Interviewer: The binder covers a patch of helices and loops on an acyl carrier protein from Mycobacteroides, where hydrophobic side chains lie among serines and charged residues.

The target is: MKGTLIPMSNLLSYDQVHTIVREELAEVLGIETEEVTTAPMADQGVESLDIVELRRNLESKFRVTFPRSNVLSALADELGGKDRVYDAEGRITKLAEGALYQSAFGYTADDFQAGAWPHEVSGSTTTAHWASIAHRLLNPSAGPVTGDELLVADVRETLTQANSAVA

The starting minibinder is: LEWFLYDAVDDLLAKNEDLDDVENITDEDLRRYYDEYISPELGIDFPTFERELRVYFAKYLAIENR

Predicted complex (target, then binder):
């Protein structure tokens, strides 16, 4: 009546994607791939304009659209303002931390301290975070097609969970 | 300052997809963005933000539009 079902086709694995991201960063910097570490790119002498070039190159190579907005800005848009994204000092709130952890970037508590400044989040970004986004965009199961759509979807899920926890 | 400007320019482009030249962004657009997304508590005033952002934006677009 039934036979064994068809084996699943795999696209690029996370590790394959991350290797390509490291290779492209090395190309942008004019260094060997082996010199690219797991530290934040900002700590490896990468400048912000290098990231603009890296993203452009990765979009071309993978044929995907990476996010241009960011998690904190998308969260502010969904909340109708920044008052719940940042505290009175301008540091990220626990709600904002939760949105970062649920995002396709895959931030964790090891990436930045609680109550970080927004620029510390940007400065914590590694090639692994870019690979996480790229891998999600290359291997969709039935989700958003662009990076910015993915950010909005992840932020909305965070808010749904936060509303449930408060209730 | 540089990573802050990077985030701001990225976000402006995501929110205003017809900004393909520095001349297309108005002082009013920058004030509105600053007031909605940038806090004075982050230690940058608007005149500094506007001046530095316009310089950075031109460099950013030269890469993106290449």
């Amino acid at each position: 009546m039934k036979g064994t079902l068809i084996p699943m086709s795999n696209l690029l694995s996370y590790d394959q994607v991350h290797t390509i991201v490291r290779e492209e960063l090395a190309e942008v910097l004019g260094i060997e791939t082996e010199e690219v570490t797991t530290a934040p790119m900002a700590d490896q002498g990468v400048e912000s304009l290098d990231i603009v070039e890296l993203r452009r190159n990765l979009e071309s190579k993978f044929r995907v659209t990476f996010p241009r907005s960011n998690v904190l800005s998308a969260l502010a848009d969904e909340l109708g303002g920044k008052d719940r994204v940042y505290d009175a000092e301008g540091r990220i709130t626990k709600l904002a931390e939760g949105a970062l952890y649920q995002s396709a970037f895959g931030y964790t508590a090891d990436d930045f301290q609680a109550g970080a400044w927004p620029h510390e989040v940007s400065g914590s970004t590694t090639t692994a975070h870019w690979a996480s986004i790229a891998h999600r965009l290359l291997n969709p199961s039935a989700g958003p097609v662009t990076g910015d759509e993915l950010l909005v979807a992840d932020v909305r899920e965070t808010l749904t969970q936060a509303n449930s926890a408060v209730a | 300052l540089e990573w802050f400007l990077y985030d701001a320019v990225d976000d402006l482009l995501a929110k205003n997809e017809d900004l393909d030249d520095v001349e297309n962004i108005t002082d009013e657009d920058l004030r509105r963005y600053y007031d909605e997304y940038i806090s004075p508590e982050l230690g940058i005033d608007f005149p500094t933000f506007e001046r530095e952002l316009r310089v950075y934006f031109a460099k950013y677009l030269a890469i993106e539009n290449r």

Designer: The structures and outcomes here are all model predictions, so experiments might show something different. Each step is compared with the current lead, and only swaps that improve on it are carried forward.

Interviewer: Does glutamate 64 to tryptophan, in the binder's third helix, make it better or worse?

Designer: Neither; it is predicted to stay comparable. Salt bridges to target Arg55 and Arg68 give way to packing against those arginines, Arg56 and Glu59, perhaps an even trade.

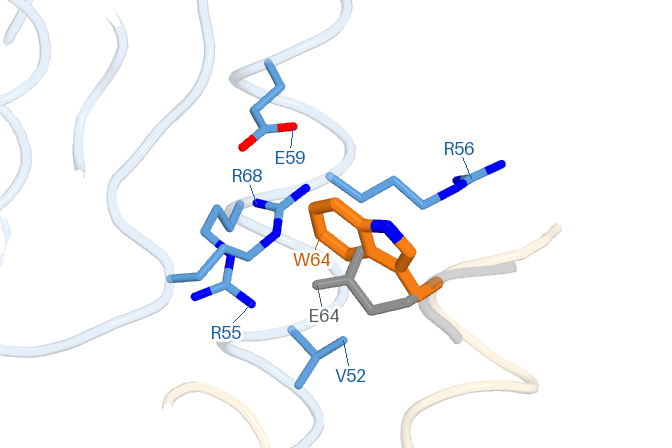
Glutamate 64 to tryptophan, with the old side chain gray, the new one orange, and target Val52, Arg55, Arg56, Glu59 and Arg68 blue. Dashes in these pictures mark polar contacts in a single prediction; only those that persist from model to model count as bonds in the text.

Interviewer: Where does glutamate 2 to asparagine, in the first helix, land relative to the current lead?

Designer: Below it, in the predictions. Glutamate lies against target Glu47 and hydrogen-bonds to Ser48 and its backbone. Asparagine only grazes Ser48, apparently lacking the reach.

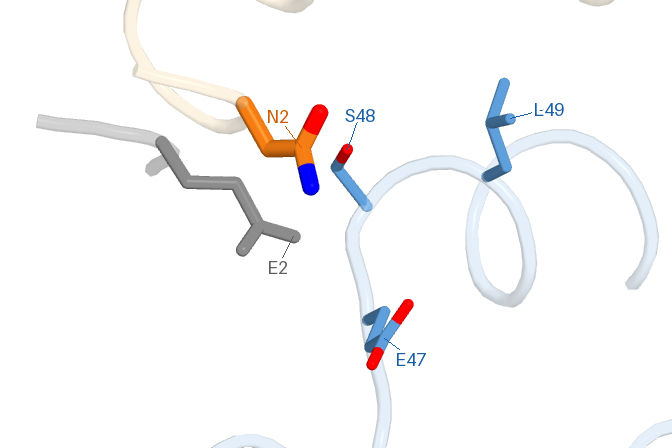
Glutamate 2 to asparagine, beside target Glu47, Ser48 and Leu49.

Interviewer: Would glutamate 2 to glycine make the binder better?

Designer: Probably not; the prediction is worse. Glycine also gives up the bonds to target Ser48, which seems to outweigh removing a like charge near Glu47.

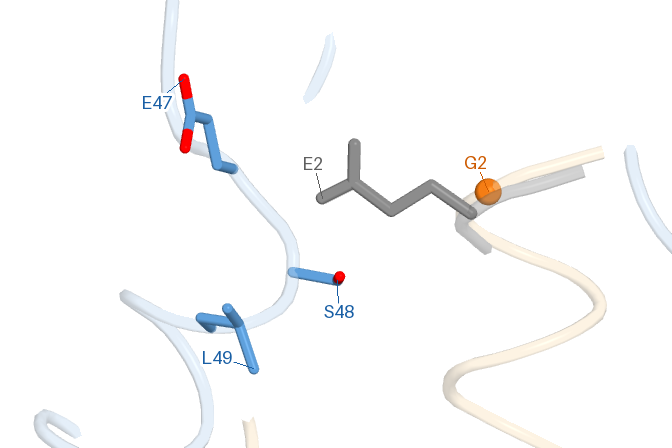
Glutamate 2 to glycine, beside target Glu47, Ser48 and Leu49.

Interviewer: Do aspartate 7 to asparagine and aspartate 10 to tryptophan, together in the first helix, help or hurt?

Designer: They are predicted to hurt. Position 7 loses its hydrogen bond to target Ser122, and position 10 trades a salt bridge with Arg55 for packing. Either swap could be responsible.

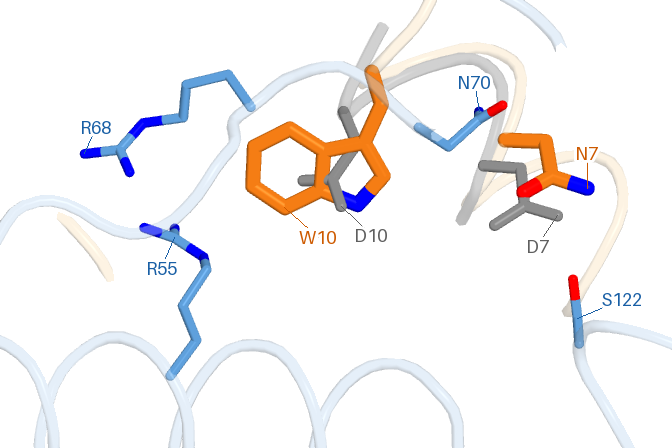
Aspartate 7 to asparagine and aspartate 10 to tryptophan, with target Arg55, Arg68, Asn70 and Ser122.

Interviewer: Where does tryptophan 3 to alanine land?

Designer: Far below the current lead, as computed. This first-helix ring rests against target Ala42, Glu47, Ser48 and Ile51, a surface that a methyl group presumably cannot cover. The variant cannot be placed reliably.

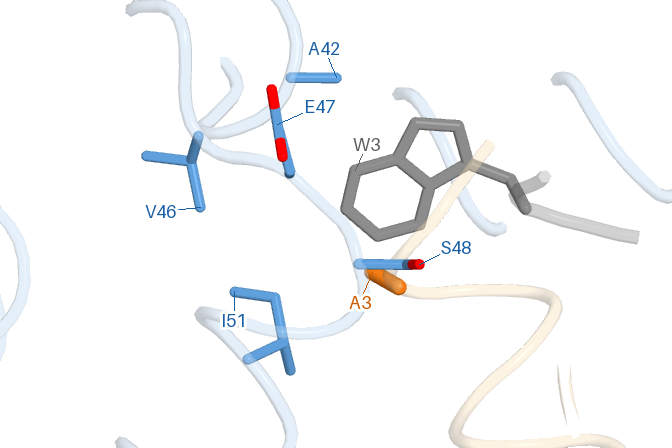
Tryptophan 3 to alanine, laid onto the earlier pose, with target Ala42, Glu47, Ser48 and Ile51.

Interviewer: Would lysine 59 to glutamate, with arginine 66 to lysine, improve the binder?

Designer: Probably not; the prediction looks unchanged. Position 59, in the third helix, meets target Leu49 with either charge. The terminal residue loses its salt bridge to target Glu53 but keeps its backbone hydrogen bond to Arg56.

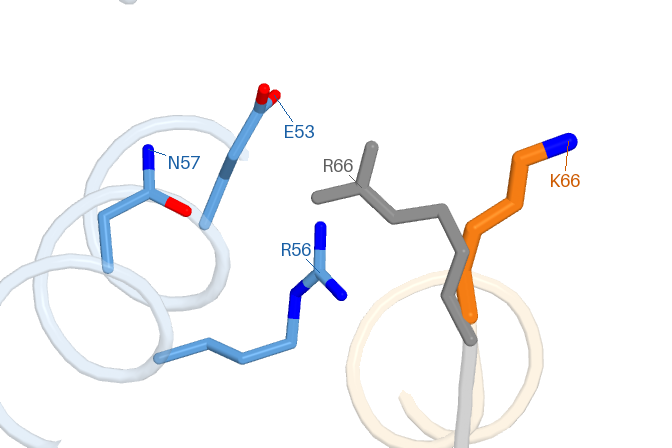
Arginine 66 to lysine, near target Glu53, Arg56 and Asn57.

Interviewer: Is the binder better or worse with tyrosine 37 to leucine and tyrosine 60 to glutamate?

Designer: Far worse, by prediction. Tyr37, in the second helix, sits against target Ala76 and hydrogen-bonds to Asp77. Tyr60, in the third, covers target Val52 and bonds to Arg55. No dependable pose emerges, and this step cannot separate the swaps.

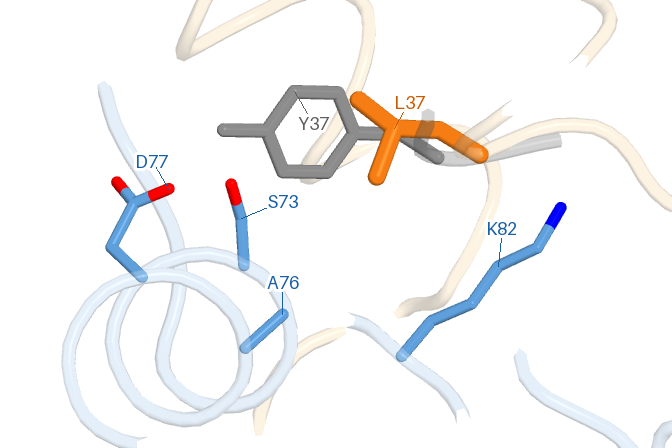
Tyrosine 37 to leucine, laid onto the earlier pose, with target Ser73, Ala76, Asp77 and Lys82.

Interviewer: Where does tyrosine 37 to arginine land on its own?

Designer: Far below the current lead, in the model. Arginine could in principle pair with target Asp77, yet the binder's placement becomes uncertain. That suggests the site needs tyrosine's flat ring, its hydroxyl, or both.

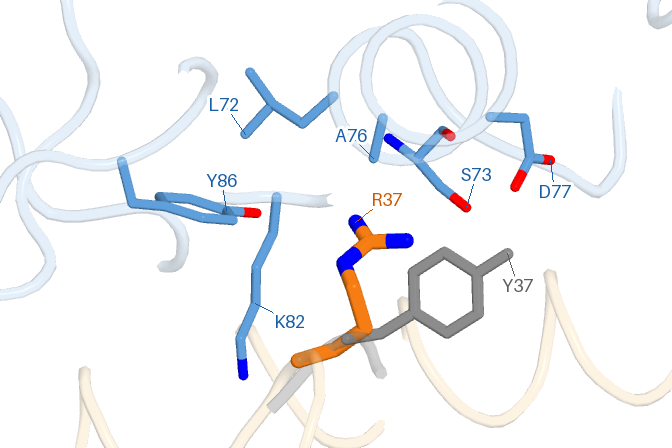
Tyrosine 37 to arginine, laid onto the earlier pose, with target Ser73, Ala76, Asp77 and Lys82.

Interviewer: Would tryptophan 3 to serine help?

Designer: Probably not; it is predicted to be far worse. As with alanine, there is no trustworthy pose. Small side chains, polar or not, seem unable to replace the ring against target Ala42 and Ile51.

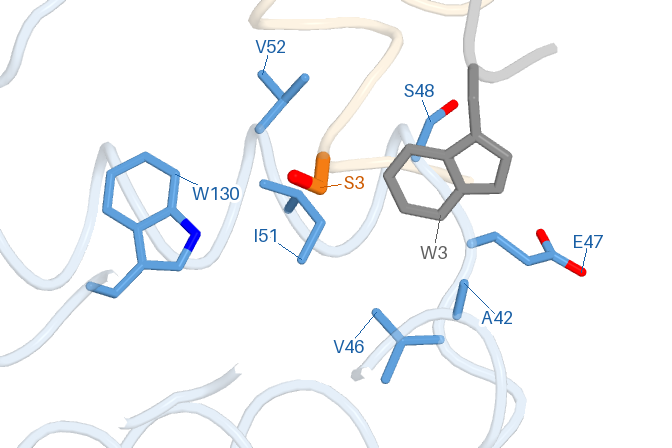
Tryptophan 3 to serine, laid onto the earlier pose, with target Ala42, Glu47, Ser48 and Ile51.

Interviewer: Does glutamate 64 to aspartate give a better or a worse binder?

Designer: A worse one, as modelled. The salt bridges to target Arg55 and Arg68 disappear, leaving a glancing touch on Arg56, and contacts shift elsewhere. Since tryptophan is tolerated, reach may matter more than charge here.

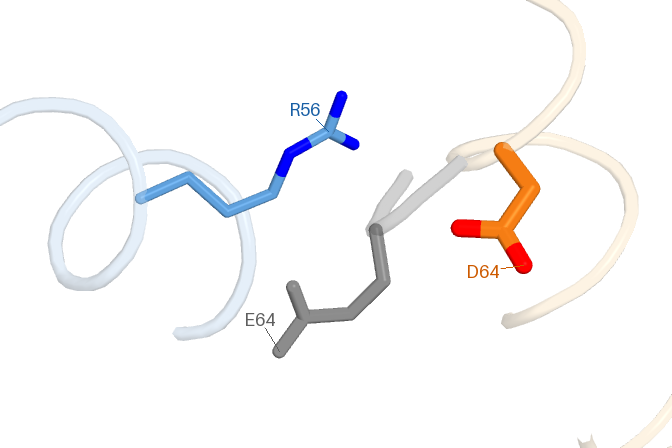
Glutamate 64 to aspartate, with the old binder laid onto the new pose, near target Arg56.

Interviewer: Where does alanine 14 to valine, in the first helix, land?

Designer: On par, by prediction. Alanine nestles against target Arg68 and Ser69, whereas valine only brushes Arg68, and the binder loses hydrogen bonds to Ser69 and Ser122. The contacts don't explain why it holds level.

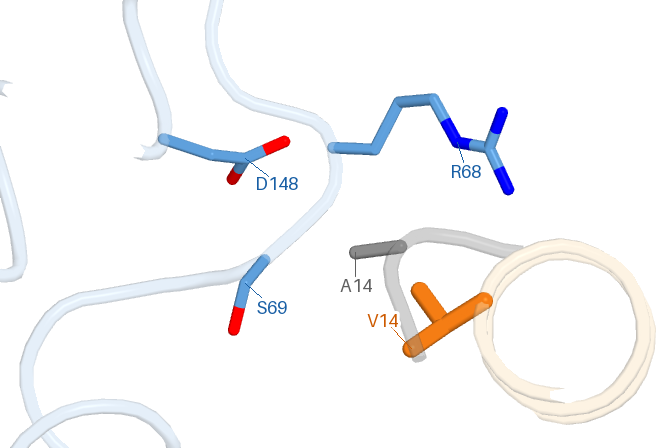
Alanine 14 to valine, near target Arg68, Ser69 and Asp148.

Interviewer: Would aspartate 35 to glutamine, in the second helix, be an improvement?

Designer: Probably not; the computed result is about the same. This position bonds to target Lys82 through its backbone, which either residue supplies.

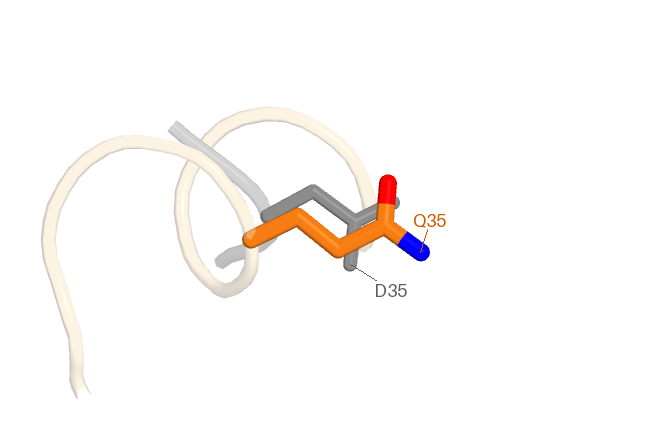
Aspartate 35 to glutamine, with no target residue close enough to draw.

Interviewer: Does aspartate 10 to glutamine make the binder better or worse?

Designer: Better, in the predictions, so this becomes the current lead. A hydrogen bond replaces the salt bridge to target Arg55, and contact with Arg68 remains. The longer, neutral amide may fit more comfortably among the binder's nearby acids, though the contacts alone don't establish that.

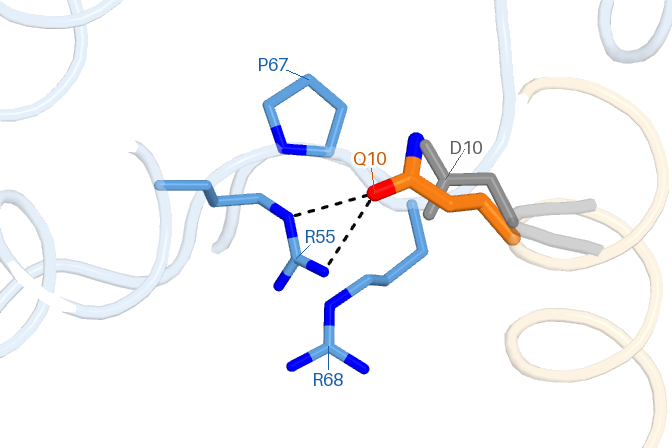
Aspartate 10 to glutamine, beside target Arg55, Pro67 and Arg68.

Interviewer: Where does alanine 14 to arginine land against that new lead?

Designer: Below it, as modelled. Arginine gains a salt bridge to target Asp77, but binder Asp11 and Lys15 lose their hydrogen bonds to target Ser69 and Ser73. The long side chain may crowd its neighbours.

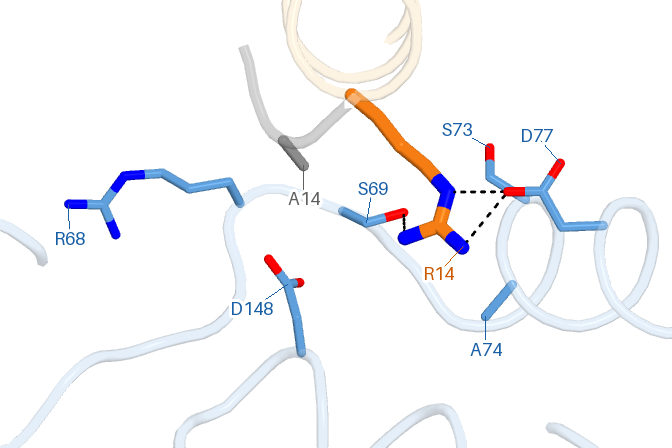
Alanine 14 to arginine, with target Arg68, Ser69, Ser73 and Asp77.

Interviewer: Would leucine 1 to serine, with tyrosine 6 to leucine, make the binder better?

Designer: Probably, yes; it is predicted to be far better and becomes the current lead. Position 1, at the chain's tip, has no lasting target contact either way. In the first helix, Leu6 keeps target Ser48 and Ile51 but leaves Val52. Binder Trp3 gains target Val46, and binder Ser39 gains target Tyr86 and Gly90, while binder Glu2 loses some contact with Ser48. A smaller residue at 6 may let the binder settle differently, but neither swap is tested alone.

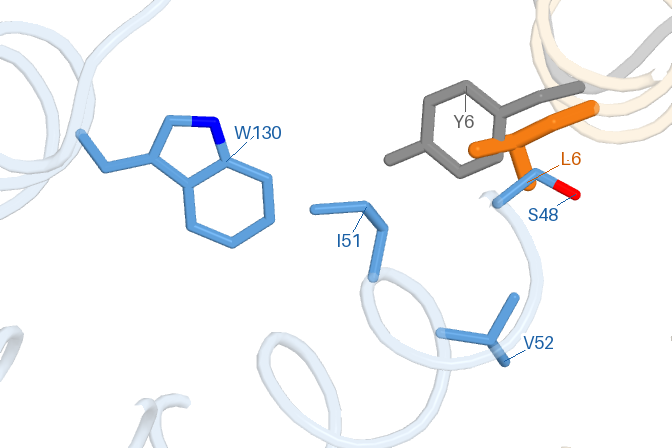
Tyrosine 6 to leucine, with target Ser48, Ile51, Val52 and Trp130.

Interviewer: Do isoleucine 38 to aspartate and glutamate 41 to alanine, in the loop after the second helix, help or hurt?

Designer: They are expected to hurt. Position 38 loses its backbone hydrogen bond to target Lys82. In the current lead, Glu41 lies against target Trp117 and hydrogen-bonds to His119, and alanine keeps neither contact. Either loss could contribute.

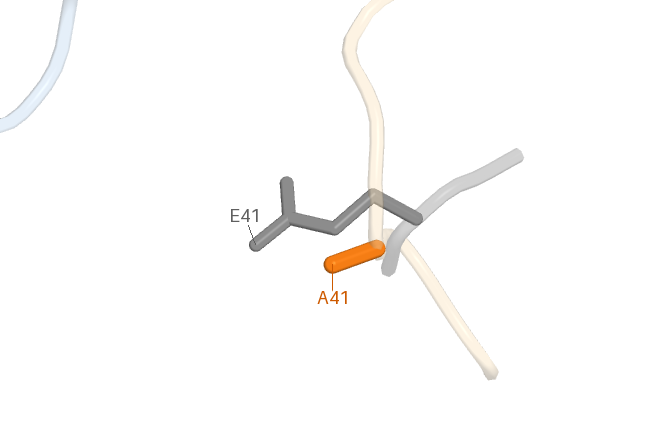
Glutamate 41 to alanine, with the old binder laid onto the new pose and no target residue close enough to draw.

Interviewer: Which design comes out best overall?

Designer: The one carrying leucine 1 to serine, tyrosine 6 to leucine and aspartate 10 to glutamine. It is predicted to be far better than the start, with a confidently modelled interface.

Its sequence is: SEWFLLDAVQDLLAKNEDLDDVENITDEDLRRYYDEYISPELGIDFPTFERELRVYFAKYLAIENR

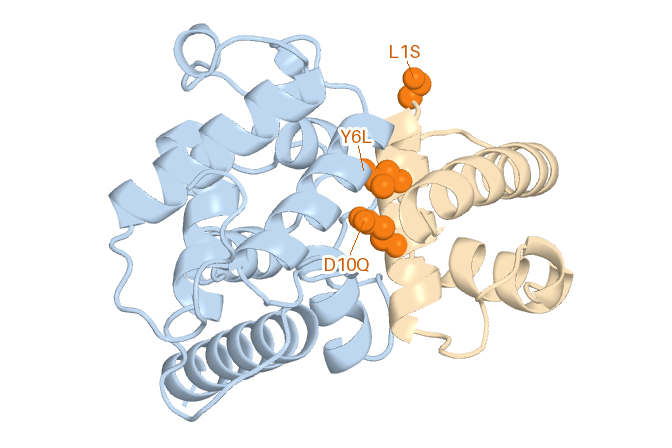
The whole final complex, with the target pale blue, the binder pale orange and the changed side chains as orange spheres.

Interviewer: What does this target want from a binder?

Designer: The predictions most clearly favor two aromatic anchors: tryptophan at 3 against target Ala42, Val46 and Ile51, and tyrosine at 37 against Ala76 and Asp77. They favor glutamate at 2 for target Ser48, glutamine at 10 for Arg55, and enough length at 64 to reach Arg55 and Arg68. Leucine at 6 is favored in company with serine at 1. Binder Asp7, Ile38, Glu41 and Tyr60 look worth keeping, though the evidence comes only from paired swaps.

Positions 35, 59 and 66 tolerate the swaps tried. The predictions argue against small residues at 3, arginine at 14 or 37, and shorter side chains at 2 or 64.